# Side-chain requirements for a minibinder against a DUF4168 domain

The surface covered by the binder was a largely helical face of the DUF4168 domain-containing protein from Bradyrhizobium sp. LVM 105, where nonpolar side chains lay among charged ones and a loop ran along one edge. The 79-residue minibinder met this face with its third and fourth helices and its N-terminal segment. Every structure and every effect on binding described here came from a predictive model's assessment of the interface, and none was measured.

Target sequence: MLSRGQLLGLGFLAAVAVYATWPGTDTLDYRSCEPKSGLSQLSAQIYGRFFWEQALTRARELANMKTTETFLAEAEQKARTNNQRLEGFYAKNPSIAPSNAERTAQRLREQADQIEAQDGLNRIFSMERQIKARALDCVQAITEKLRVM

Starting binder sequence: MSEFTKEEIKKAKEILSELFKDEEFAEETLKSFSKVKNPSELALALAKLYRFIQKQFGDKVTPDEAVIAVLVYGKEAGL

A model of the two together, with the target as the first chain:
């Protein structure tokens, strides 16, 4: 018969093993749609259908993530609306309106900032699209796997 | 960071660690991102970080590696 100390030690080790193998957020390789590591592969064997249901949930969340591209498009729409309101305000209050030189200088700075940022933004948008596309492919693959189980 | 492989994340952290060896730059960058209040400021901040990585590392870092580093940084900062 194991002592109380030995039973508590085994209970702790069992809890660590369950925690370490529990299906979590970082279990799938989205390029292959298979378990990411040996621990994830073991988790899939232990938990079976439950593992794949959790993986499906996470793949769906990633496939539906809100992207930097979407955030920027929404912000540009708000900026256009606000600029229209400011232009209307300055038309009614010309004494506080920026000078033509100040307006021109600001437009040129904004254009330069946009040009400098464009390559980085395009690459970030492309990477986000790839991430979403891979996640969606995995949603389809896992859905089929669950169907035939 | 389930969307990236362990090797991609490791490379991203190496890039960020080398980039932020300058504590003054690291503090200024962190302040800049902590002041981001809207999505357009976030997108521009991420794009600026991408350009800085490319300027600092040149051909030693591919564009994809730089983008991954930027996205890893954004996630770690809670953005």
């Amino acid at each position: 018969m194991l002592s109380r100390g030995q039973l508590l030690g085994l209970g702790f080790l069992a809890a660590v093993a369950v925690y370490a193998t529990w299906p979590g957020t970082d279990t799938l390789d989205y390029r292959s749609c298979e378990p990411k590591s040996g621990l994830s592969q073991l988790s899939a064997q232990i938990y079976g259908r439950f593992f794949w249901e959790q993986a499906l949930t996470r793949a769906r969340e990633l496939a539906n993530m809100k992207t930097t591209e979407t955030f920027l498009a929404e912000a540009e729409q708000k900026a256009r609306t606000n600029n229209q309101r400011l232009e209307g305000f300055y038309a009614k209050n010309p004494s506080i309106a920026p000078s033509n030189a100040e307006r021109t200088a600001q437009r040129l700075r904004e254009q330069a900032d946009q040009i400098e940022a464009q390559d980085g933004l395009n690459r970030i948008f492309s990477m986000e699209r790839q991430i979403k596309a891979r996640a969606l492919d995995c949603v389809q693959a896992i859905t089929e796997k669950l169907r035939v189980m | 960071m389930s969307e990236f492989t362990k090797e991609e994340i490791k490379k991203a952290k190496e890039i960020l660690s080398e980039l932020f060896k300058d504590e003054e730059f690291a503090e200024e960058t962190l302040k800049s991102f902590s002041k981001v209040k809207n999505p357009s400021e976030l997108a521009l901040a991420l794009a600026k970080l991408y350009r800085f990585i490319q300027k600092q590392f040149g051909d030693k870092v591919t564009p994809d590696e730089a983008v991954i580093a930027v996205l890893v940084y954004g996630k770690e900062a809670g953005l």

Each mutant was made from, and compared with, the parent, meaning the best design up to that point. The starting binder was the first parent, and mutations were carried forward only where stated.

## 1. R51Y

In helix 3 of the binder, Arg51 lay against target Glu116, forming a salt bridge with its side chain and a hydrogen bond with its backbone. R51Y was strongly disfavored by the calculation. The mutant could not be placed reliably on the target, possibly because a neutral tyrosine could not reproduce arginine's pairing with the acidic residue.

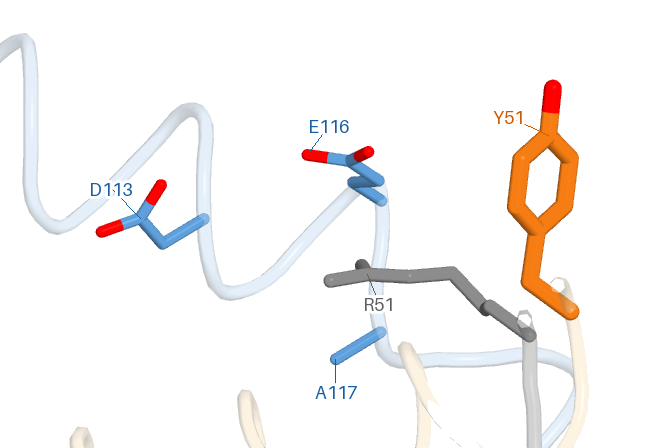
R51Y near target Asp113, Glu116 and Ala117, with the old side chain in gray, the new one in orange and target residues in blue. Here and below, any dashes link polar atoms that lie close in one sampled model; a bond that most other predictions lack is treated as absent in the text.

## 2. S2Q+V67A

This mutant altered Ser2, which rested against target Asp26, and Val67 in helix 4, which contacted target Arg123, Ile124 and Met127. Predicted affinity fell sharply, and the binding mode became uncertain. Alanine may have left a gap in the helical interface, but the two mutations could not be judged separately.

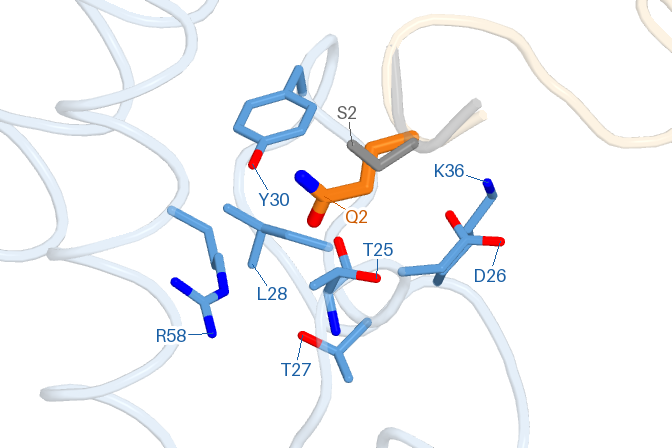
S2Q, overlaid on the parent's pose, near target Asp26, Leu28 and Lys36.

## 3. V67L

Leucine replaced the same valine, whose branches sat against target Arg123, Ile124 and Met127. The mutant was predicted to bind much worse. No dependable complex emerged, although the position remained hydrophobic. The site probably depended on shape, with the longer leucine fitting poorly where compact valine had sat.

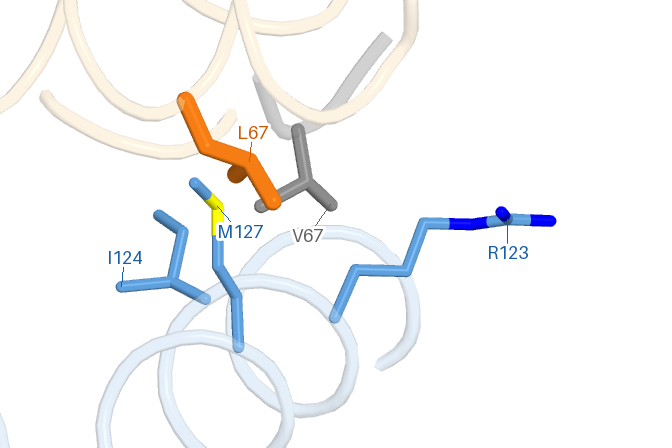
V67L beside target Arg123, Ile124 and Met127.

## 4. F4A

Phe4, in the binder's N-terminal loop, leaned on target Ile131 and made a backbone hydrogen bond with target Lys36. F4A was predicted to diminish binding greatly, leaving the pose unresolved. Alanine retained the backbone groups, so the likelier loss was the ring, which may have anchored the loop to a nonpolar patch.

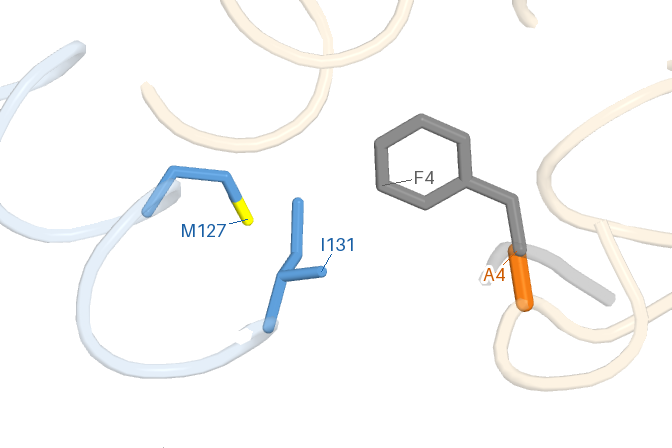
F4A, overlaid on the parent's pose, near target Met127 and Ile131.

## 5. D64G

Near the start of helix 4, Asp64 lay against target Met127. Its replacement with glycine was predicted to be highly deleterious. With no trustworthy pose, the cause could only be inferred: glycine removed the side-chain contact, along with a negative charge of the kind that often stabilizes a helix's first turn.

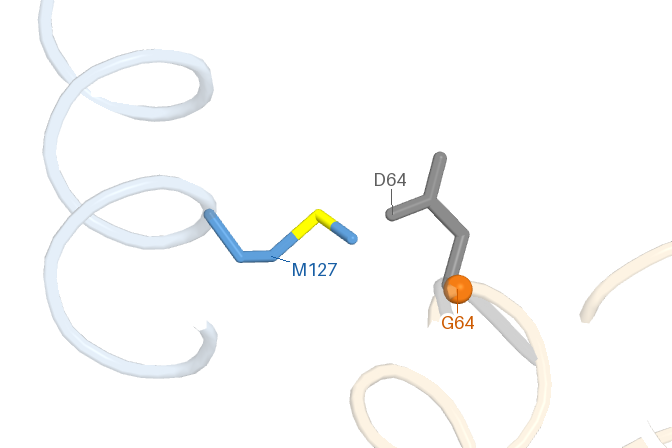
D64G, overlaid on the parent's pose, beside target Met127.

## 6. V70L

Val70, also in helix 4, only grazed target Ile124. The calculation disfavored V70L and gave no clear placement for the mutant. So faint a contact did not explain the result, though the larger side chain may have disturbed the binder's own packing.

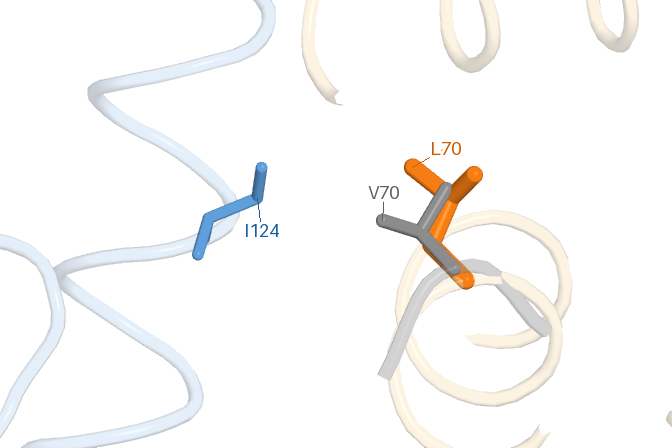
V70L near target Ile124.

## 7. E8L

Glu8 in helix 1 formed a salt bridge with Arg31 in the target's loop. With leucine in its place, predicted affinity fell steeply and the binder had no well-defined position. Leucine offered arginine no opposite charge, which suggested that this ion pair helped secure the binder's N-terminal end.

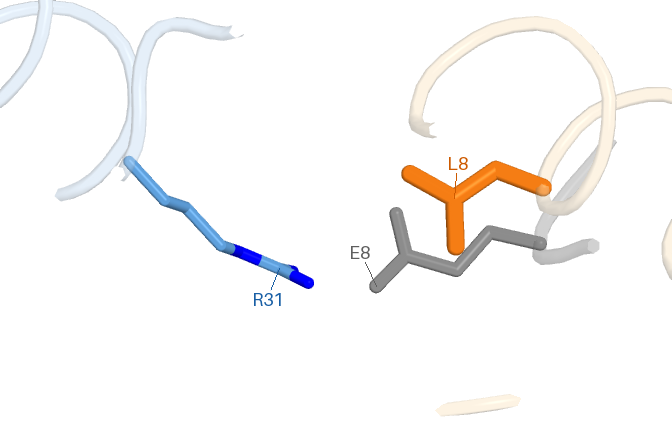
E8L, overlaid on the parent's pose, beside target Arg31.

## 8. D64W

Asp64, the neighbor of target Met127, was next exchanged for tryptophan. Much worse binding was predicted, again without a reliable complex. Aromatic rings often pair well with methionine, but neither adding bulk nor removing the side chain had been tolerated. Aspartate's modest size or its charge probably mattered.

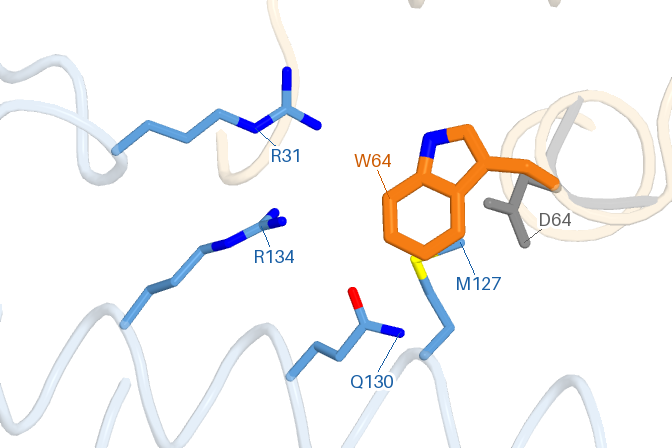
D64W, overlaid on the parent's pose, near target Arg31, Met127, Gln130 and Arg134.

## 9. E3T

In the N-terminal loop, Glu3 extended across target Leu62 and Ile131. E3T was predicted to diminish binding, and the resulting pose was doubtful. Threonine removed the negative charge and introduced branching next to the backbone, either of which might have mattered; the nonpolar contacts alone did not settle the question.

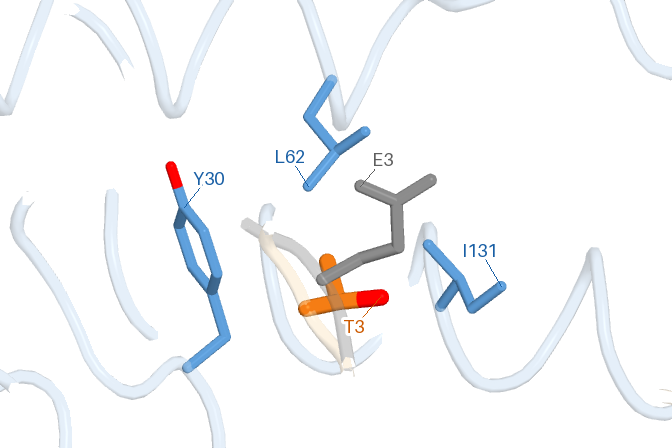
E3T near target Tyr30, Leu62 and Ile131.

## 10. E3F+E8Y

Aromatic residues replaced both Glu3, which contacted target Leu62 and Ile131, and Glu8, the salt-bridge partner of target Arg31. The pair was heavily disfavored by the calculation, which found no convincing arrangement. Their separate effects were unknown, but the result agreed with the single mutants that had removed either acid.

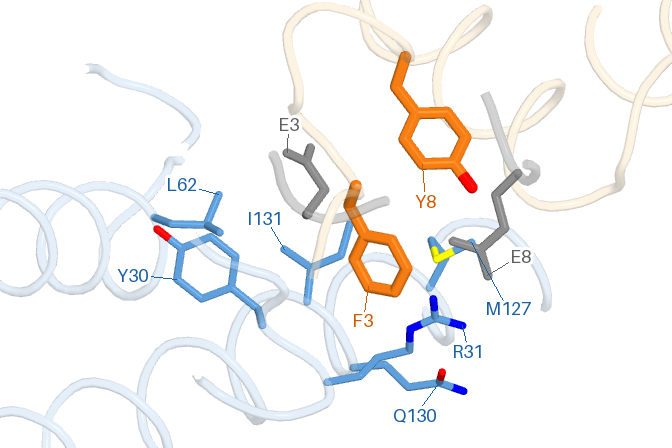
E3F+E8Y near target Tyr30, Arg31, Leu62 and Ile131.

## 11. L44Y

Leu44 in helix 3 made only glancing contact with target Ala117. L44Y was predicted to boost binding, and this mutant became the parent. Tyrosine settled against target Ala117 and Leu121, while binder Tyr50 lost its hydrogen bond to target Arg123. In this background, the ring probably helped by covering nonpolar surface that leucine had not reached.

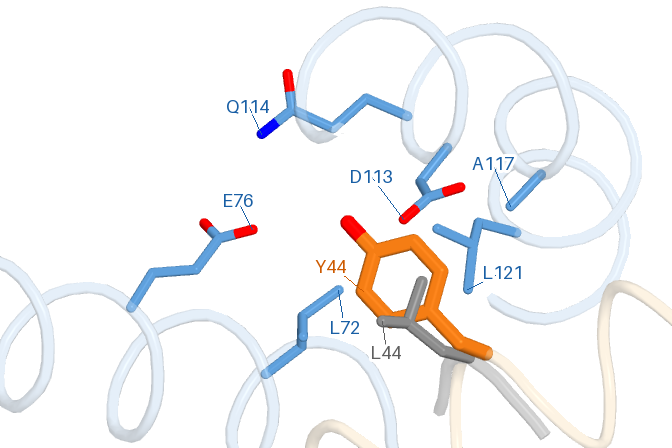
L44Y among target Leu72, Glu76, Gln114, Ala117 and Leu121.

## 12. A43V

The adjacent Ala43 brushed target Thr68, Leu72 and Leu121 in the new parent. Predicted affinity rose with valine, and A43V was carried forward. Val43 made firm contact with target Thr68, Phe71 and Leu72, apparently filling spare room in a largely hydrophobic hollow. Elsewhere, binder Tyr44 gained a hydrogen bond to target Glu76, and binder Lys48 formed a salt bridge with target Asp113 and lay against Glu116.

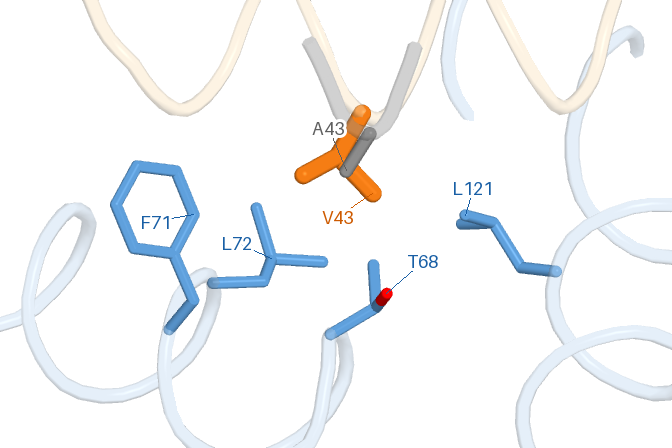
A43V among target Thr68, Phe71, Leu72 and Leu121.

## 13. L46Q+K48Y

Two helix 3 residues were changed: Leu46, which skimmed target Ile124, and Lys48, which paired with target Asp113 and contacted Glu116. This mutant was predicted to bind worse. Gln46 lightly touched target Thr68 and Ile124, while Tyr48 hydrogen-bonded to Asp113 and rested on Glu116 and Ala117. Losing the salt bridge or placing a polar amide in nonpolar surroundings could each have been responsible.

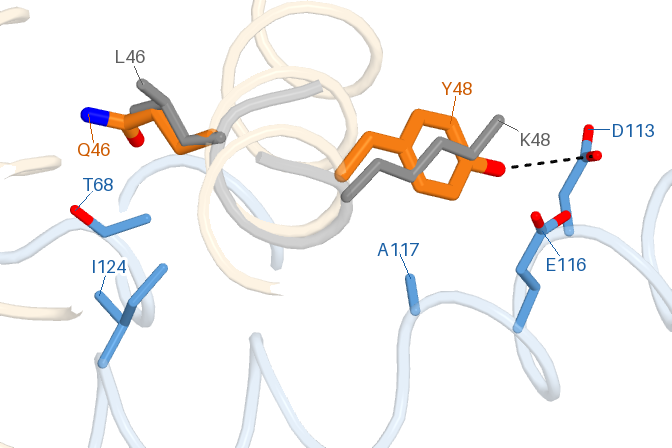
L46Q+K48Y near target Thr68, Asp113, Glu116, Ala117 and Ile124.

## 14. T5Y

Thr5, just before helix 1, had marginal contact with target Lys36. T5Y was predicted to be severely deleterious, and no credible pose remained. The lost contact seemed too small to account for this. Threonine often caps the start of a helix, so the cause may have lain within the binder.

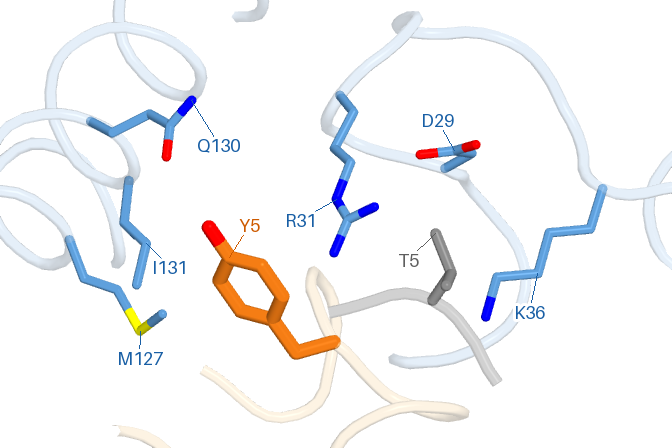
T5Y near target Asp29, Arg31 and Lys36.

## 15. A47G+G74K

Ala47 in helix 3 sat against target Ala117, Gly120 and Leu121, whereas Gly74 in helix 4 had no consistent target contact. The calculation favored A47G+G74K, and both mutations entered the parent. Gly47 retained only light contact with alanine's former partners, and Lys74 just reached target Thr68. Binder Phe4 gained contact with target Met127, and binder Val43 with target Leu121, while binder Ser2 left target Asp26.

Removing a methyl group may have let the helices sit closer, or lysine may have steadied helix 4 better than glycine. Neither mutation was tested alone.

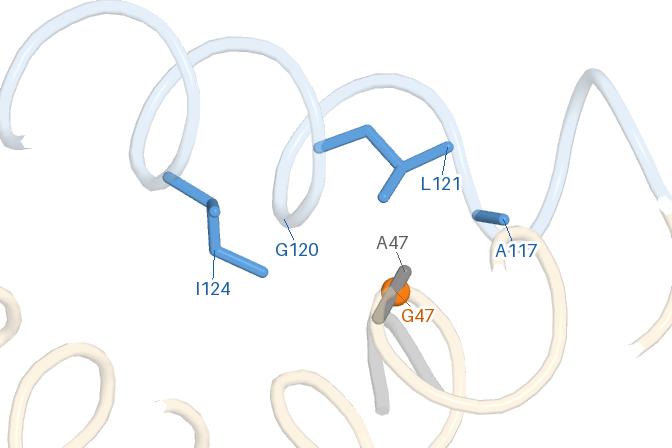
A47G opposite target Ala117, Gly120, Leu121 and Ile124.

## 16. E3D

Glu3, still lying across target Leu62 and Ile131, was shortened to aspartate. The change was predicted to be neutral and was not retained. Asp3 contacted target Tyr30 and Ile131 and formed a salt bridge with Arg134. Binder Met1 took up contact with target Leu62, but binder Phe4 lost its backbone hydrogen bond to target Lys36. Set beside E3T, this suggested that charge mattered more than length.

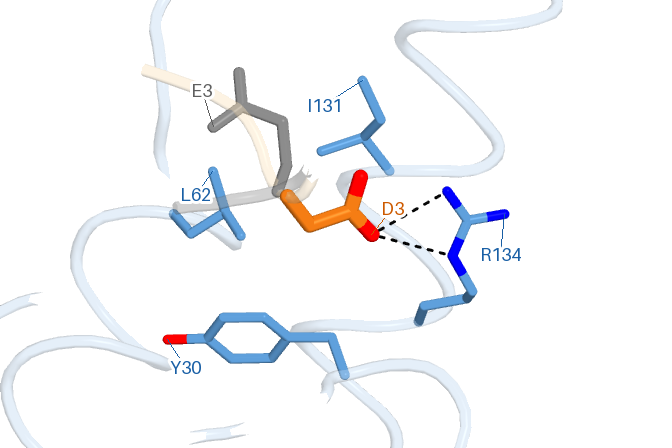
E3D among target Tyr30, Leu62, Ile131 and Arg134.

## 17. L71I

Leu71 in helix 4 rested against target Glu128. With isoleucine, predicted affinity was essentially unchanged, so the parent stood. Ile71 contacted target Met127 instead. Binder Lys74 gained a hydrogen bond to target Thr68 and a salt bridge with Glu128, and binder Ser2 returned to target Asp26. These additions brought no net predicted benefit, and either isomer appeared adequate.

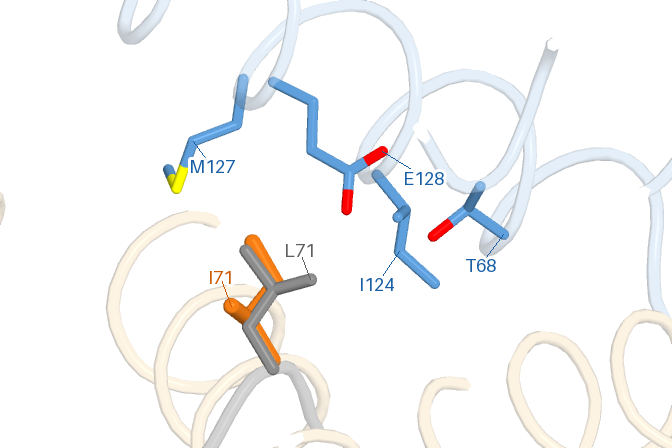
L71I near target Thr68, Ile124, Met127 and Glu128.

## 18. F4V+L46M

This mutant changed Phe4, which covered target Met127 and Ile131 and hydrogen-bonded through its backbone to Lys36, and Leu46, which lightly touched target Thr68 and Ile124. A large fall in affinity was predicted. Met46 pressed more firmly against leucine's former partners, but Val4 kept no stable target contact. Binder Glu3 also left target Leu62, and the salt bridge between binder Glu8 and target Arg31 disappeared. Together with F4A, this pointed to loss of the ring, although L46M may have contributed.

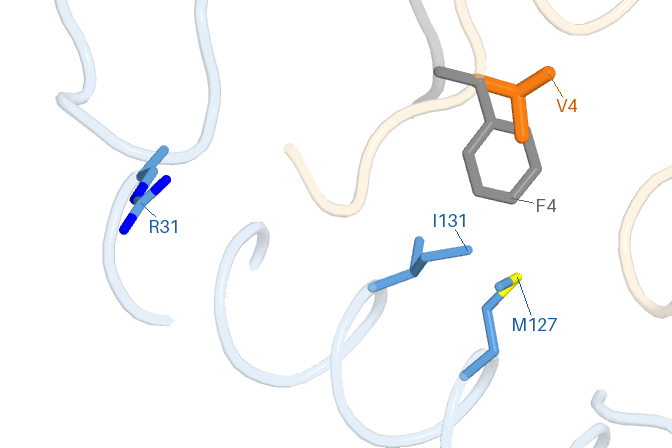
F4V near target Arg31, Met127 and Ile131.

## 19. Y44L

Tyr44 by now contacted target Leu72, Gln114, Ala117 and Leu121, with hydrogen bonds to Glu76 and Gln114. Reversion to leucine was predicted to leave binding about the same, and tyrosine was kept. Leu44 contacted only Gln114 and Ala117, so the contacts did not explain the tie. The mutations acquired since L44Y may have made the ring less necessary.

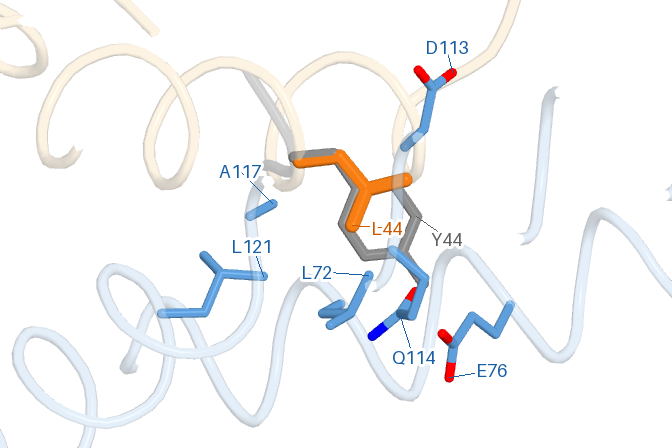
Y44L among target Leu72, Glu76, Gln114, Ala117 and Leu121.

## The best design and the preferences of the target

The best design was mutant 15, carrying A43V+L44Y+A47G+G74K. It was predicted to bind far better than the starting binder, and its interface was modelled with confidence.

Final binder sequence: MSEFTKEEIKKAKEILSELFKDEEFAEETLKSFSKVKNPSELVYALGKLYRFIQKQFGDKVTPDEAVIAVLVYKKEAGL

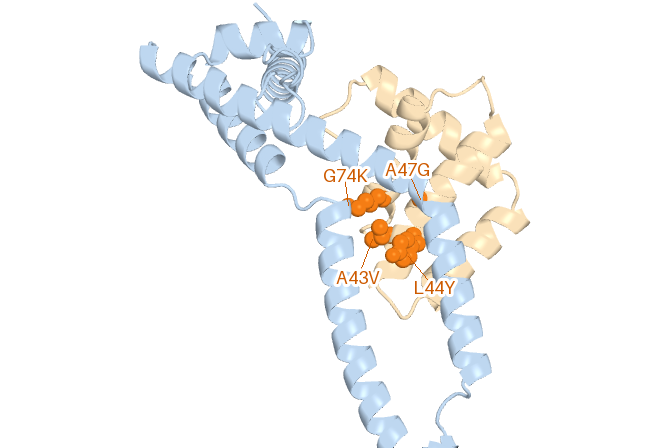
The final complex, with the target in pale blue, the binder in pale orange and the side chains that differ from the start as orange spheres.

Across the helical face, the predictions favored closely fitted nonpolar side chains. Valine suited binder position 43, against target Thr68, Phe71, Leu72 and Leu121, and position 67, against Arg123, Ile124 and Met127. Tyrosine at 44 was predicted to help initially, though leucine later served about as well. Position 71 accepted leucine or isoleucine, and Gly47 and Lys74 were supported only as a pair.

Around this center, the predictions favored keeping the binder's charges: Arg51 by target Glu116, Glu8 opposite target Arg31, Asp64 beside target Met127 and either acid at position 3. Lys48 opposite target Asp113 had weaker support, having been changed only in a double mutant. In the N-terminal loop, the calculation preferred the ring of Phe4 over target Met127 and Ile131.

The changes to avoid, according to these predictions, were neutralizing those charges, shrinking Phe4, and enlarging Val67 or the lightly contacting Thr5 and Val70.